# Minibinder variants against the toxin RelE

The target is the addiction module toxin RelE from Lactobacillaceae.

Target sequence: MQVEFYERGCKPFFKKHRRQQNDVEAMIRAAITREVATGMTKVKLATKKRVAGQSIYEFRLNLGKLGSARLAFTVDQDHATVYFISSHFQKATFSHEFGQVVTEIERR

Starting binder: QAKARNMTLPEAQRKMKSIDKNEPEEMQRILNAALANEARGGSGFSPADREYLQEYESVSLFLIEEARKAQ

Co-folded model of the target and the binder:
């Protein structure tokens, strides 16, 4: 499955983990591909808003020694876009930060 | 033997159940091992762990394609 990473939403996270970026991207691709294969039953809506007419899902991914991350993504057939990755576990912090990313995408 | 295209649907479903049984712990172990290998100056994923991720993706892609055929 093709997975694209939205630079503004993902770059701050990958800057913290430059050496591990390729490994983390491979893990994210595998996890998203599985969720699509199983009908998206283990993810939640990240927001009530849509991006380009698509629902935005979120889930938590354990990244081993890097800790956990939450990510927000959309799926359109064979293509997924990860719009936001955060190391923050607090729901309110994640929702606030992701809300800013959604607002930026909507202005464009 | 071709990958996803030689698989039957019942076979893919059994493989996915086997993968899912320990998937959160197995994915965490795989990433930890890759990070440890890189810290020692080696490659990221071991050959065995890369094969697991490839199988995981192949089974997943097969199931996605089968679901699309049912629509």
């Amino acid at each position: 499955m093709q997975v694209e990473f939205y630079e503004r939403g993902c770059k701050p996270f990958f800057k913290k983990h430059r050496r591990q970026q390729n490994d983390v991207e491979a893990m994210i691709r595998a996890a998203i591909t599985r969720e699509v294969a199983t009908g998206m039953t283990k993810v939640k809506l990240a927001t009530k808003k849509r991006v380009a007419g698509q629902s935005i899902y979120e889930f938590r991914l354990n990244l081993g020694k890097l800790g956990s991350a939450r990510l927000a993504f959309t799926v359109d057939q064979d293509h997924a876009t990860v719009y936001f990755i955060s190391s923050h576990f607090q729901k309110a912090t994640f929702s606030h930060e992701f809300g800013q990313v959604v607002t930026e995408i909507e202005r464009r | 033997q071709a990958k996803a295209r030689n698989m039957t649907l019942p076979e893919a479903q059994r493989k996915m159940k086997s993968i899912d049984k320990n998937e959160p712990e197995e994915m965490q172990r795989i990433l930890n091992a890759a990070l440890a290998n890189e810290a020692r100056g080696g490659s990221g994923f071991s050959p065995a762990d890369r094969e697991y991720l490839q199988e995981y993706e192949s089974v997943s892609l097969f199931l996605i394609e089968e679901a699309r055929k049912a629509q």

Every structure and binding outcome here comes from computation rather than experiment.

1. Carrying M27Y/Y56N, the binder is predicted to engage the target more weakly than the starting design, which remains the incumbent. The mutations put an aromatic ring on helix 1 and take one off helix 2. Neither design can be placed reliably on the target, so there are no contacts to explain the difference.

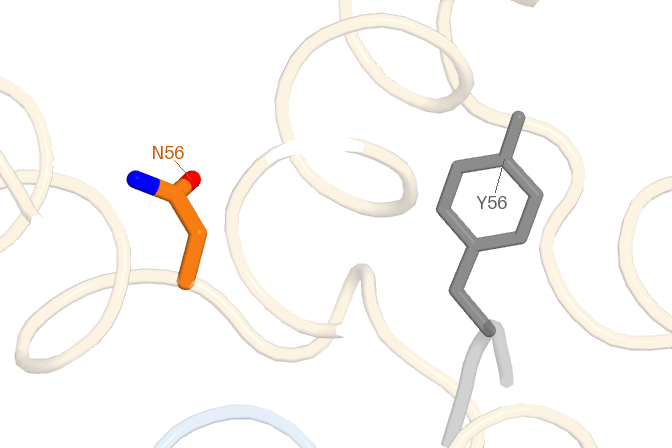
Y56N, with the old binder laid onto the new pose, the old side chain gray and the new orange; target residues, blue elsewhere, are too distant to draw. The close-ups each come from a single predicted structure, whose polar contacts are dashed; only those that persist from model to model count as bonds in the text.

2. Versus the incumbent, the L31M variant is predicted to be the far stronger binder, and it takes over. The complex now has a well-defined arrangement, with M31 on helix 1 lying against target Q20, M27 and L63. Flexible, unbranched methionine presumably fits this largely hydrophobic patch better than leucine.

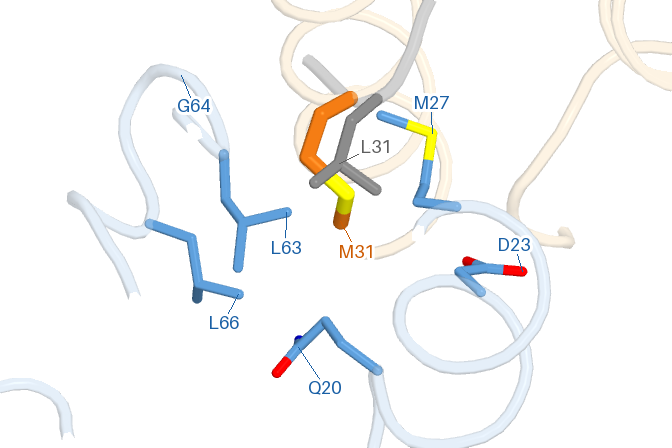
L31M among target Q20, D23, M27, L63, G64 and L66.

3. Applied to this binder, N32W is predicted to be highly detrimental. N32 on helix 1 rests against target G64 and K65 and hydrogen-bonds to the K65 backbone. With tryptophan, no reliable binding mode emerges, which suggests that the indole is too bulky to sit against this loop.

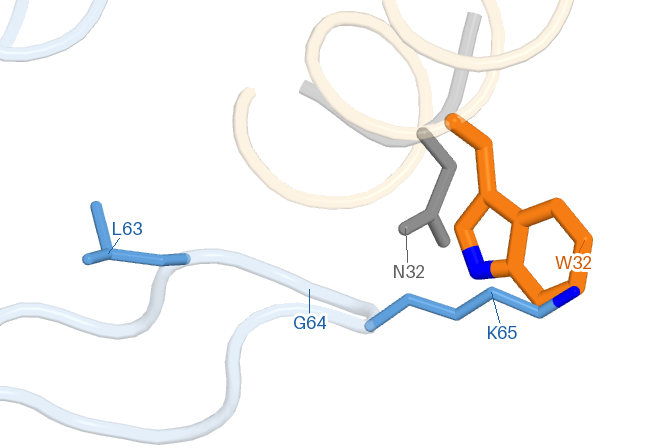
N32W beside target L63, G64 and K65.

4. L61N has essentially no effect on modelled binding and is not kept. On helix 2, the leucine touches target M1 and T33. Asparagine instead hydrogen-bonds to the M1 backbone, while binder E57 loses its own bond there, so gains and losses may simply cancel.

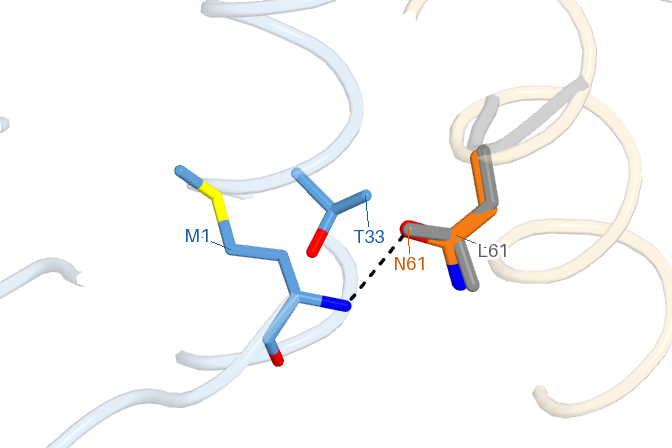
L61N with target M1 and T33.

5. Built from the incumbent, the D20K/L35I variant is expected to bind about as well, and is set aside. On helix 1, D20 forms salt bridges with target R34 and K42, whereas lysine only grazes T38. Binder L35 reaches target Q20, K65 and L66, and isoleucine retains just L66. New contacts from binder M31 and F45 may compensate, or the lost ones may matter little.

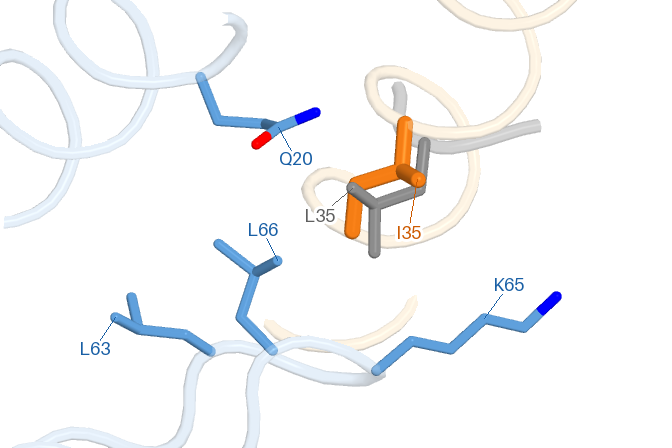
L35I near target Q20, L63, K65 and L66.

6. With S60Q, the binder forms a weaker predicted interaction than the incumbent. This helix 2 serine touches target T33, and glutamine extends to R34 and A37 as well. However, binder M16, Q28 and M31 each lose a contact as others form, so the longer side chain may nudge the whole binder out of position.

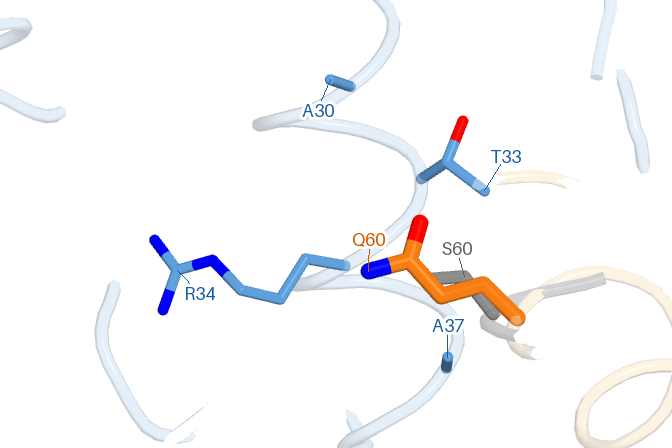
S60Q facing target A30, T33, R34 and A37.

7. Compared with the incumbent, Q28G/F45L is predicted to be the stronger binder, and both mutations carry forward. Glycine on helix 1 gives up most of the glutamine's contact with target N62 and G64. In the loop, leucine loses the phenylalanine's contact with target M27 but stays against D23, adding a backbone hydrogen bond there. Helix 1 seems to settle closer: the P24 backbone bonds to target N62, binder M27 reaches target L61, and binder I30 meets target M27. Neither mutation can be credited alone.

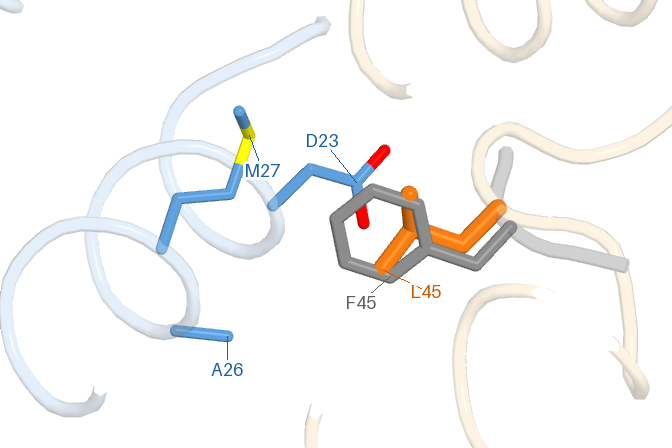
F45L beside target D23, A26 and M27.

8. In this background, M16D/I30K is predicted to be very damaging to binding. On helix 1, M16 lies against target R34 and T38, and I30 against target M27. With both charged, the binder no longer docks convincingly. Burying charge in place of nonpolar packing is a plausible cause, though either mutation could be responsible.

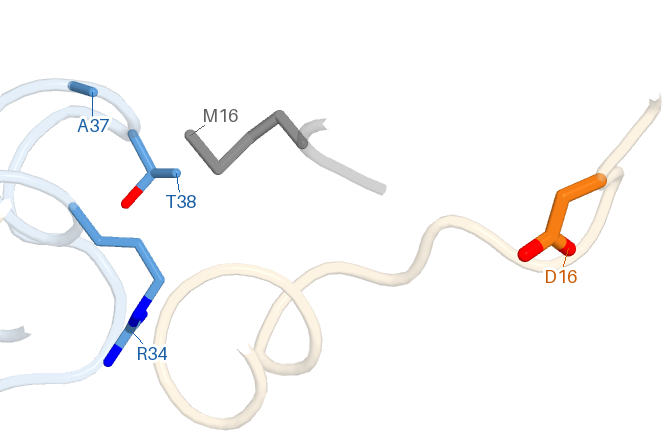
M16D laid onto the earlier pose, near target R34, A37 and T38.

9. N32D leaves predicted binding about the same, so N32 stays. Aspartate preserves both the contact with target G64 and K65 and the hydrogen bond to the K65 backbone. Taken with the tryptophan trial, this suggests that size and shape matter more here than charge.

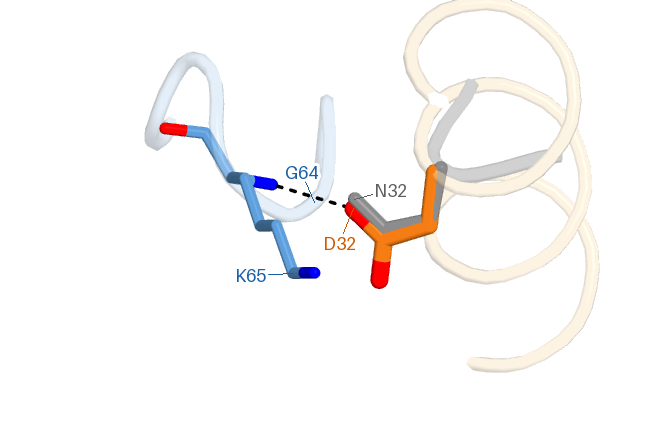
N32D against target G64 and K65.

10. Made from the incumbent, the E23M variant is modelled as neither stronger nor weaker, and is not retained. E23 on helix 1 forms a salt bridge with target R34, while methionine finds no consistent partner. That bridge looks dispensable, perhaps because binder D20 also engages R34.

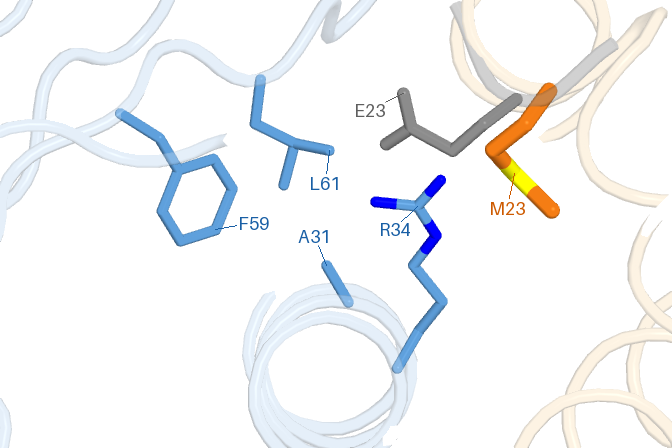
E23M with target A31, R34, F59 and L61.

11. Carrying E23F, the binder roughly matches the incumbent in predicted strength, and E23 again stays. The ring exchanges the salt bridge for hydrophobic contact with target A31 and L61. Binder M16 meanwhile loses touch with target R34 and T38, which may offset any gain.

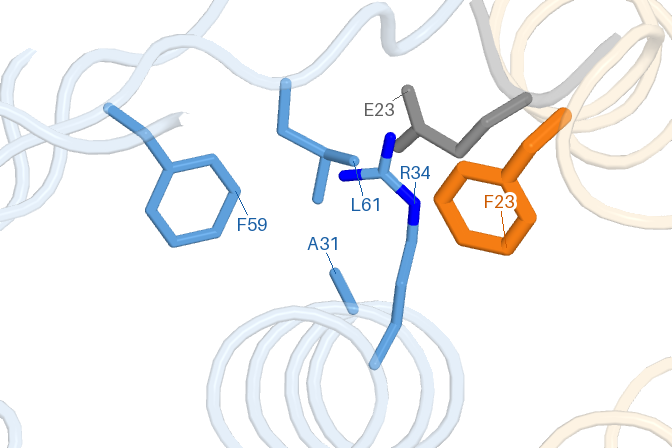
E23F with target A31, R34, F59 and L61.

12. Against the incumbent, the M27R variant is expected to be a much weaker binder. Binder M27, on helix 1, nestles against the target's own M27 and L61, and with arginine the placement becomes uncertain. This hydrophobic surface probably offers a charged group little in return for shedding its water.

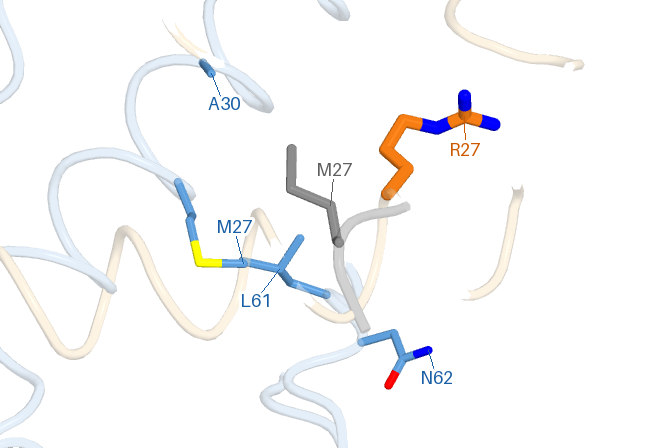
M27R laid onto the earlier pose, near target M27, A30, L61 and N62.

13. Applied to the incumbent, Y56H/E57D is predicted to be severely detrimental. On helix 2, Y56 lies over target A30 and R34 and hydrogen-bonds to the latter. Binder E57 touches target T33, pairs with R29 and bonds to the M1 backbone. The variant has no dependable docking geometry. Both replacements are shorter and may fail to reach, but their effects cannot be separated.

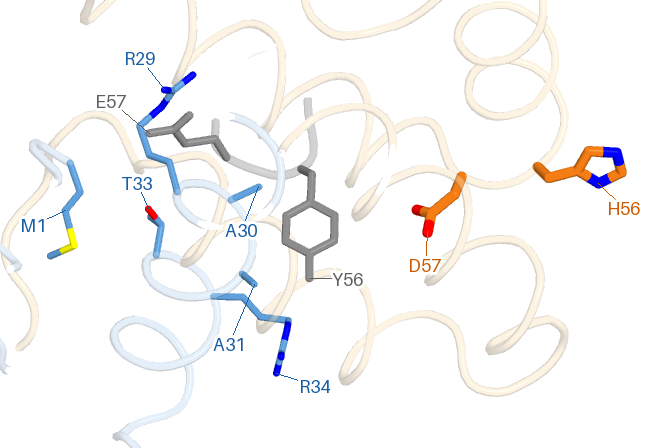
Y56H/E57D laid onto the earlier pose, near target M1, R29, A30, T33 and R34.

14. L53F weakens predicted binding. Either side chain at this helix 2 position contacts target M27, but with phenylalanine, binder I30 loses its contact with that methionine. The larger ring may crowd a spot where the binder's helices converge.

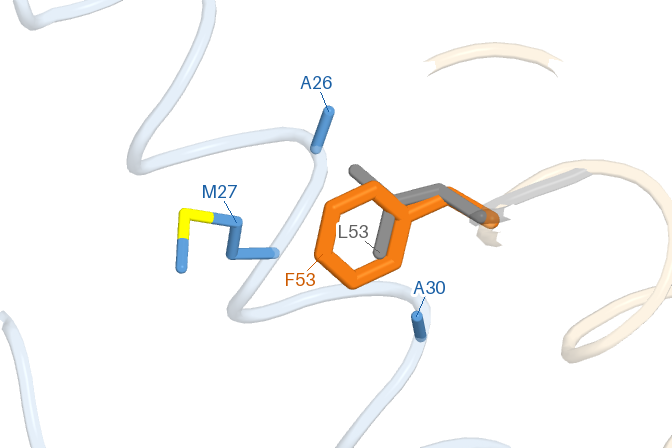
L53F beside target A26, M27 and A30.

15. Derived from the incumbent, the Y56R variant is computed to bind more strongly and replaces it. The local contacts do not explain this, since the tyrosine's packing and hydrogen bond give way to a positive charge near target R34. Binder E57 does gain a hydrogen bond to target T33, while binder L53, E57 and L61 each lose some packing, so a small shift of helix 2 may be involved.

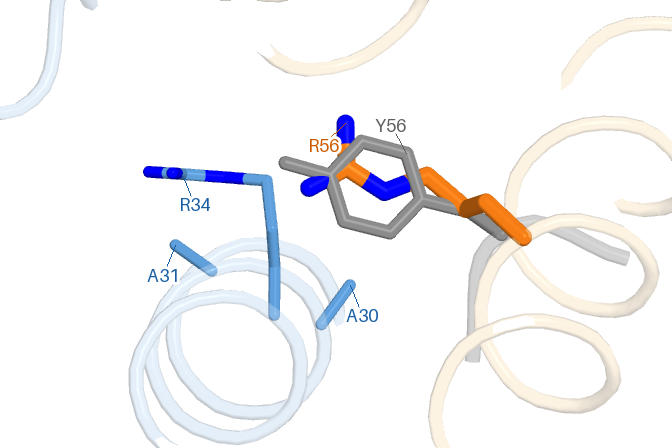
Y56R facing target A30, A31 and R34.

16. With R68H, the modelled interaction is about as strong as the incumbent's, and R68 is retained. Near the end of helix 2, arginine forms a salt bridge with target D78, which histidine only brushes. This peripheral ion pair apparently contributes little.

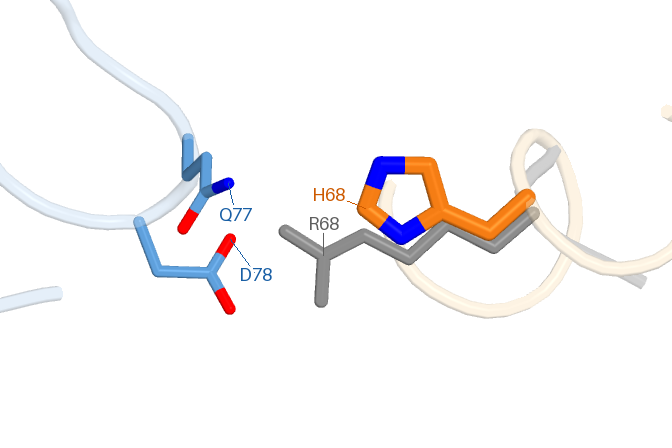
R68H near target Q77 and D78.

17. Versus the incumbent, M27N/N32Q is predicted to be the weaker binder. Asparagine at binder position 27 still touches target M27 but loses target L61. Glutamine at 32 keeps the bond to the target K65 backbone but loses G64. Reduced hydrophobic contact, a poorer fit against the loop, or both could account for the decline.

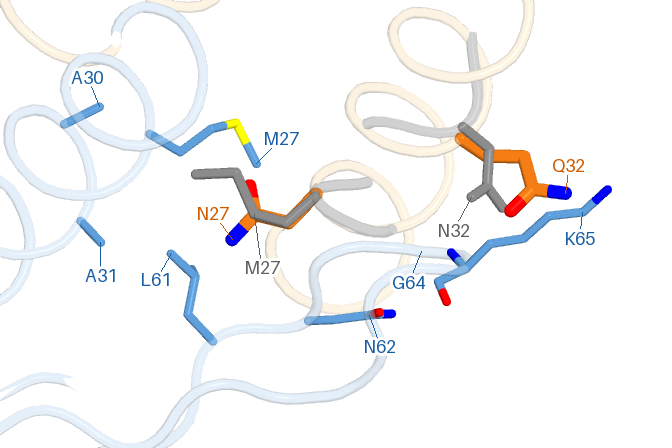
M27N/N32Q with target M27, L61, N62, G64 and K65.

18. In this binder, R56Q is predicted to be very harmful to binding. Glutamine removes the positive charge beside target R34, yet the complex becomes poorly defined. Simple electrostatics would suggest the opposite, so the position may need the size or reach that arginine and tyrosine share.

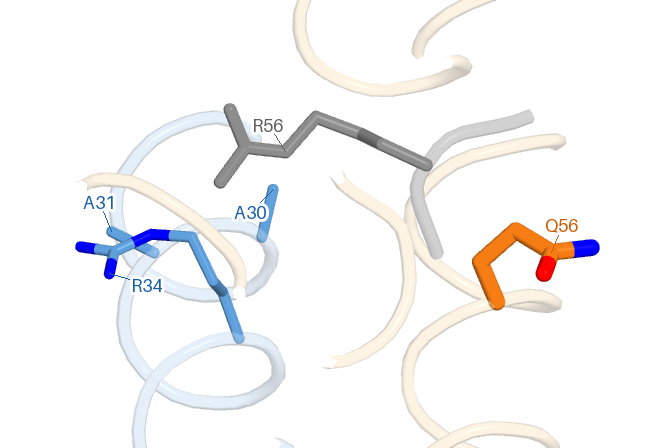
R56Q laid onto the earlier pose, near target A30, A31 and R34.

19. L45R makes no appreciable difference to computed binding and is not adopted. Arginine keeps the loop's packing and backbone hydrogen bond with target D23, and adds a salt bridge to it. Competition from water may leave that bridge with little net value.

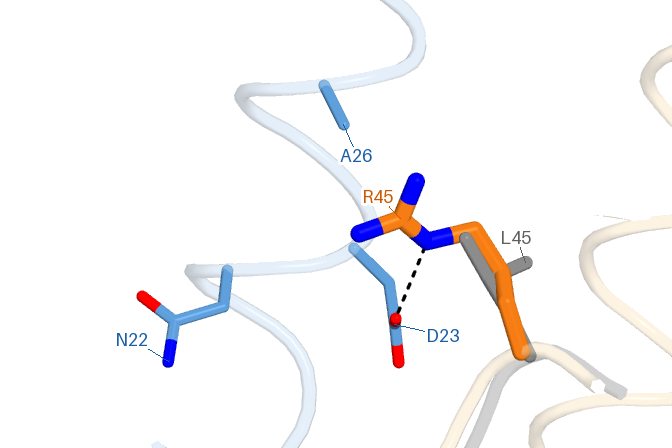
L45R beside target N22, D23 and A26.

The best design overall comes from trial 15. It carries Q28G/L31M/F45L/Y56R, has a confidently modelled interface and is predicted to bind far better than the start.

Final binder: QAKARNMTLPEAQRKMKSIDKNEPEEMGRIMNAALANEARGGSGLSPADREYLQERESVSLFLIEEARKAQ

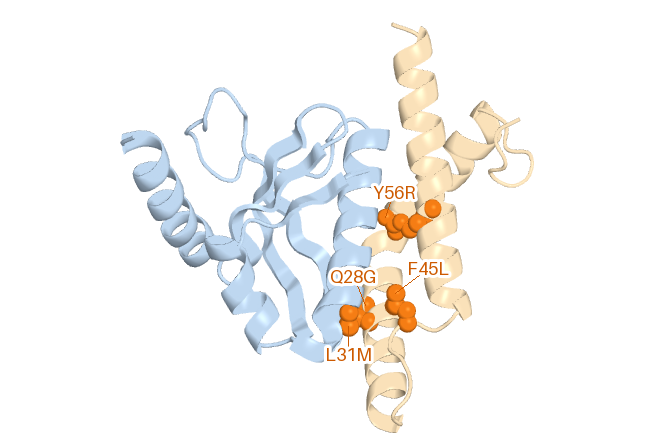
The final complex, with the target pale blue, the binder pale orange and side chains that differ from the start as orange spheres.

The predictions favor a binder that covers the target's hydrophobic patch of M27, L61, L63 and L66 with flexible nonpolar side chains. Methionine at binder position 31 is the clearest gain, supported by methionine at 27 and aliphatic residues at 30 and 35. Position 32 suits a short polar residue, asparagine or aspartate, that bonds to the target K65 backbone. Glycine at 28 and leucine at 45 are favored as a pair.

On helix 2, the predictions prefer arginine at 56, then tyrosine, although the contacts leave that preference unexplained. Binder E57, S60 and L61 gather around target T33. Salt bridges from binder positions 20, 23, 45 and 68 appear optional. The changes to avoid are added bulk at 32, 53 or 60, arginine at 27, glutamine at 56, charging 16 and 30 together, and shortening 56 and 57 together.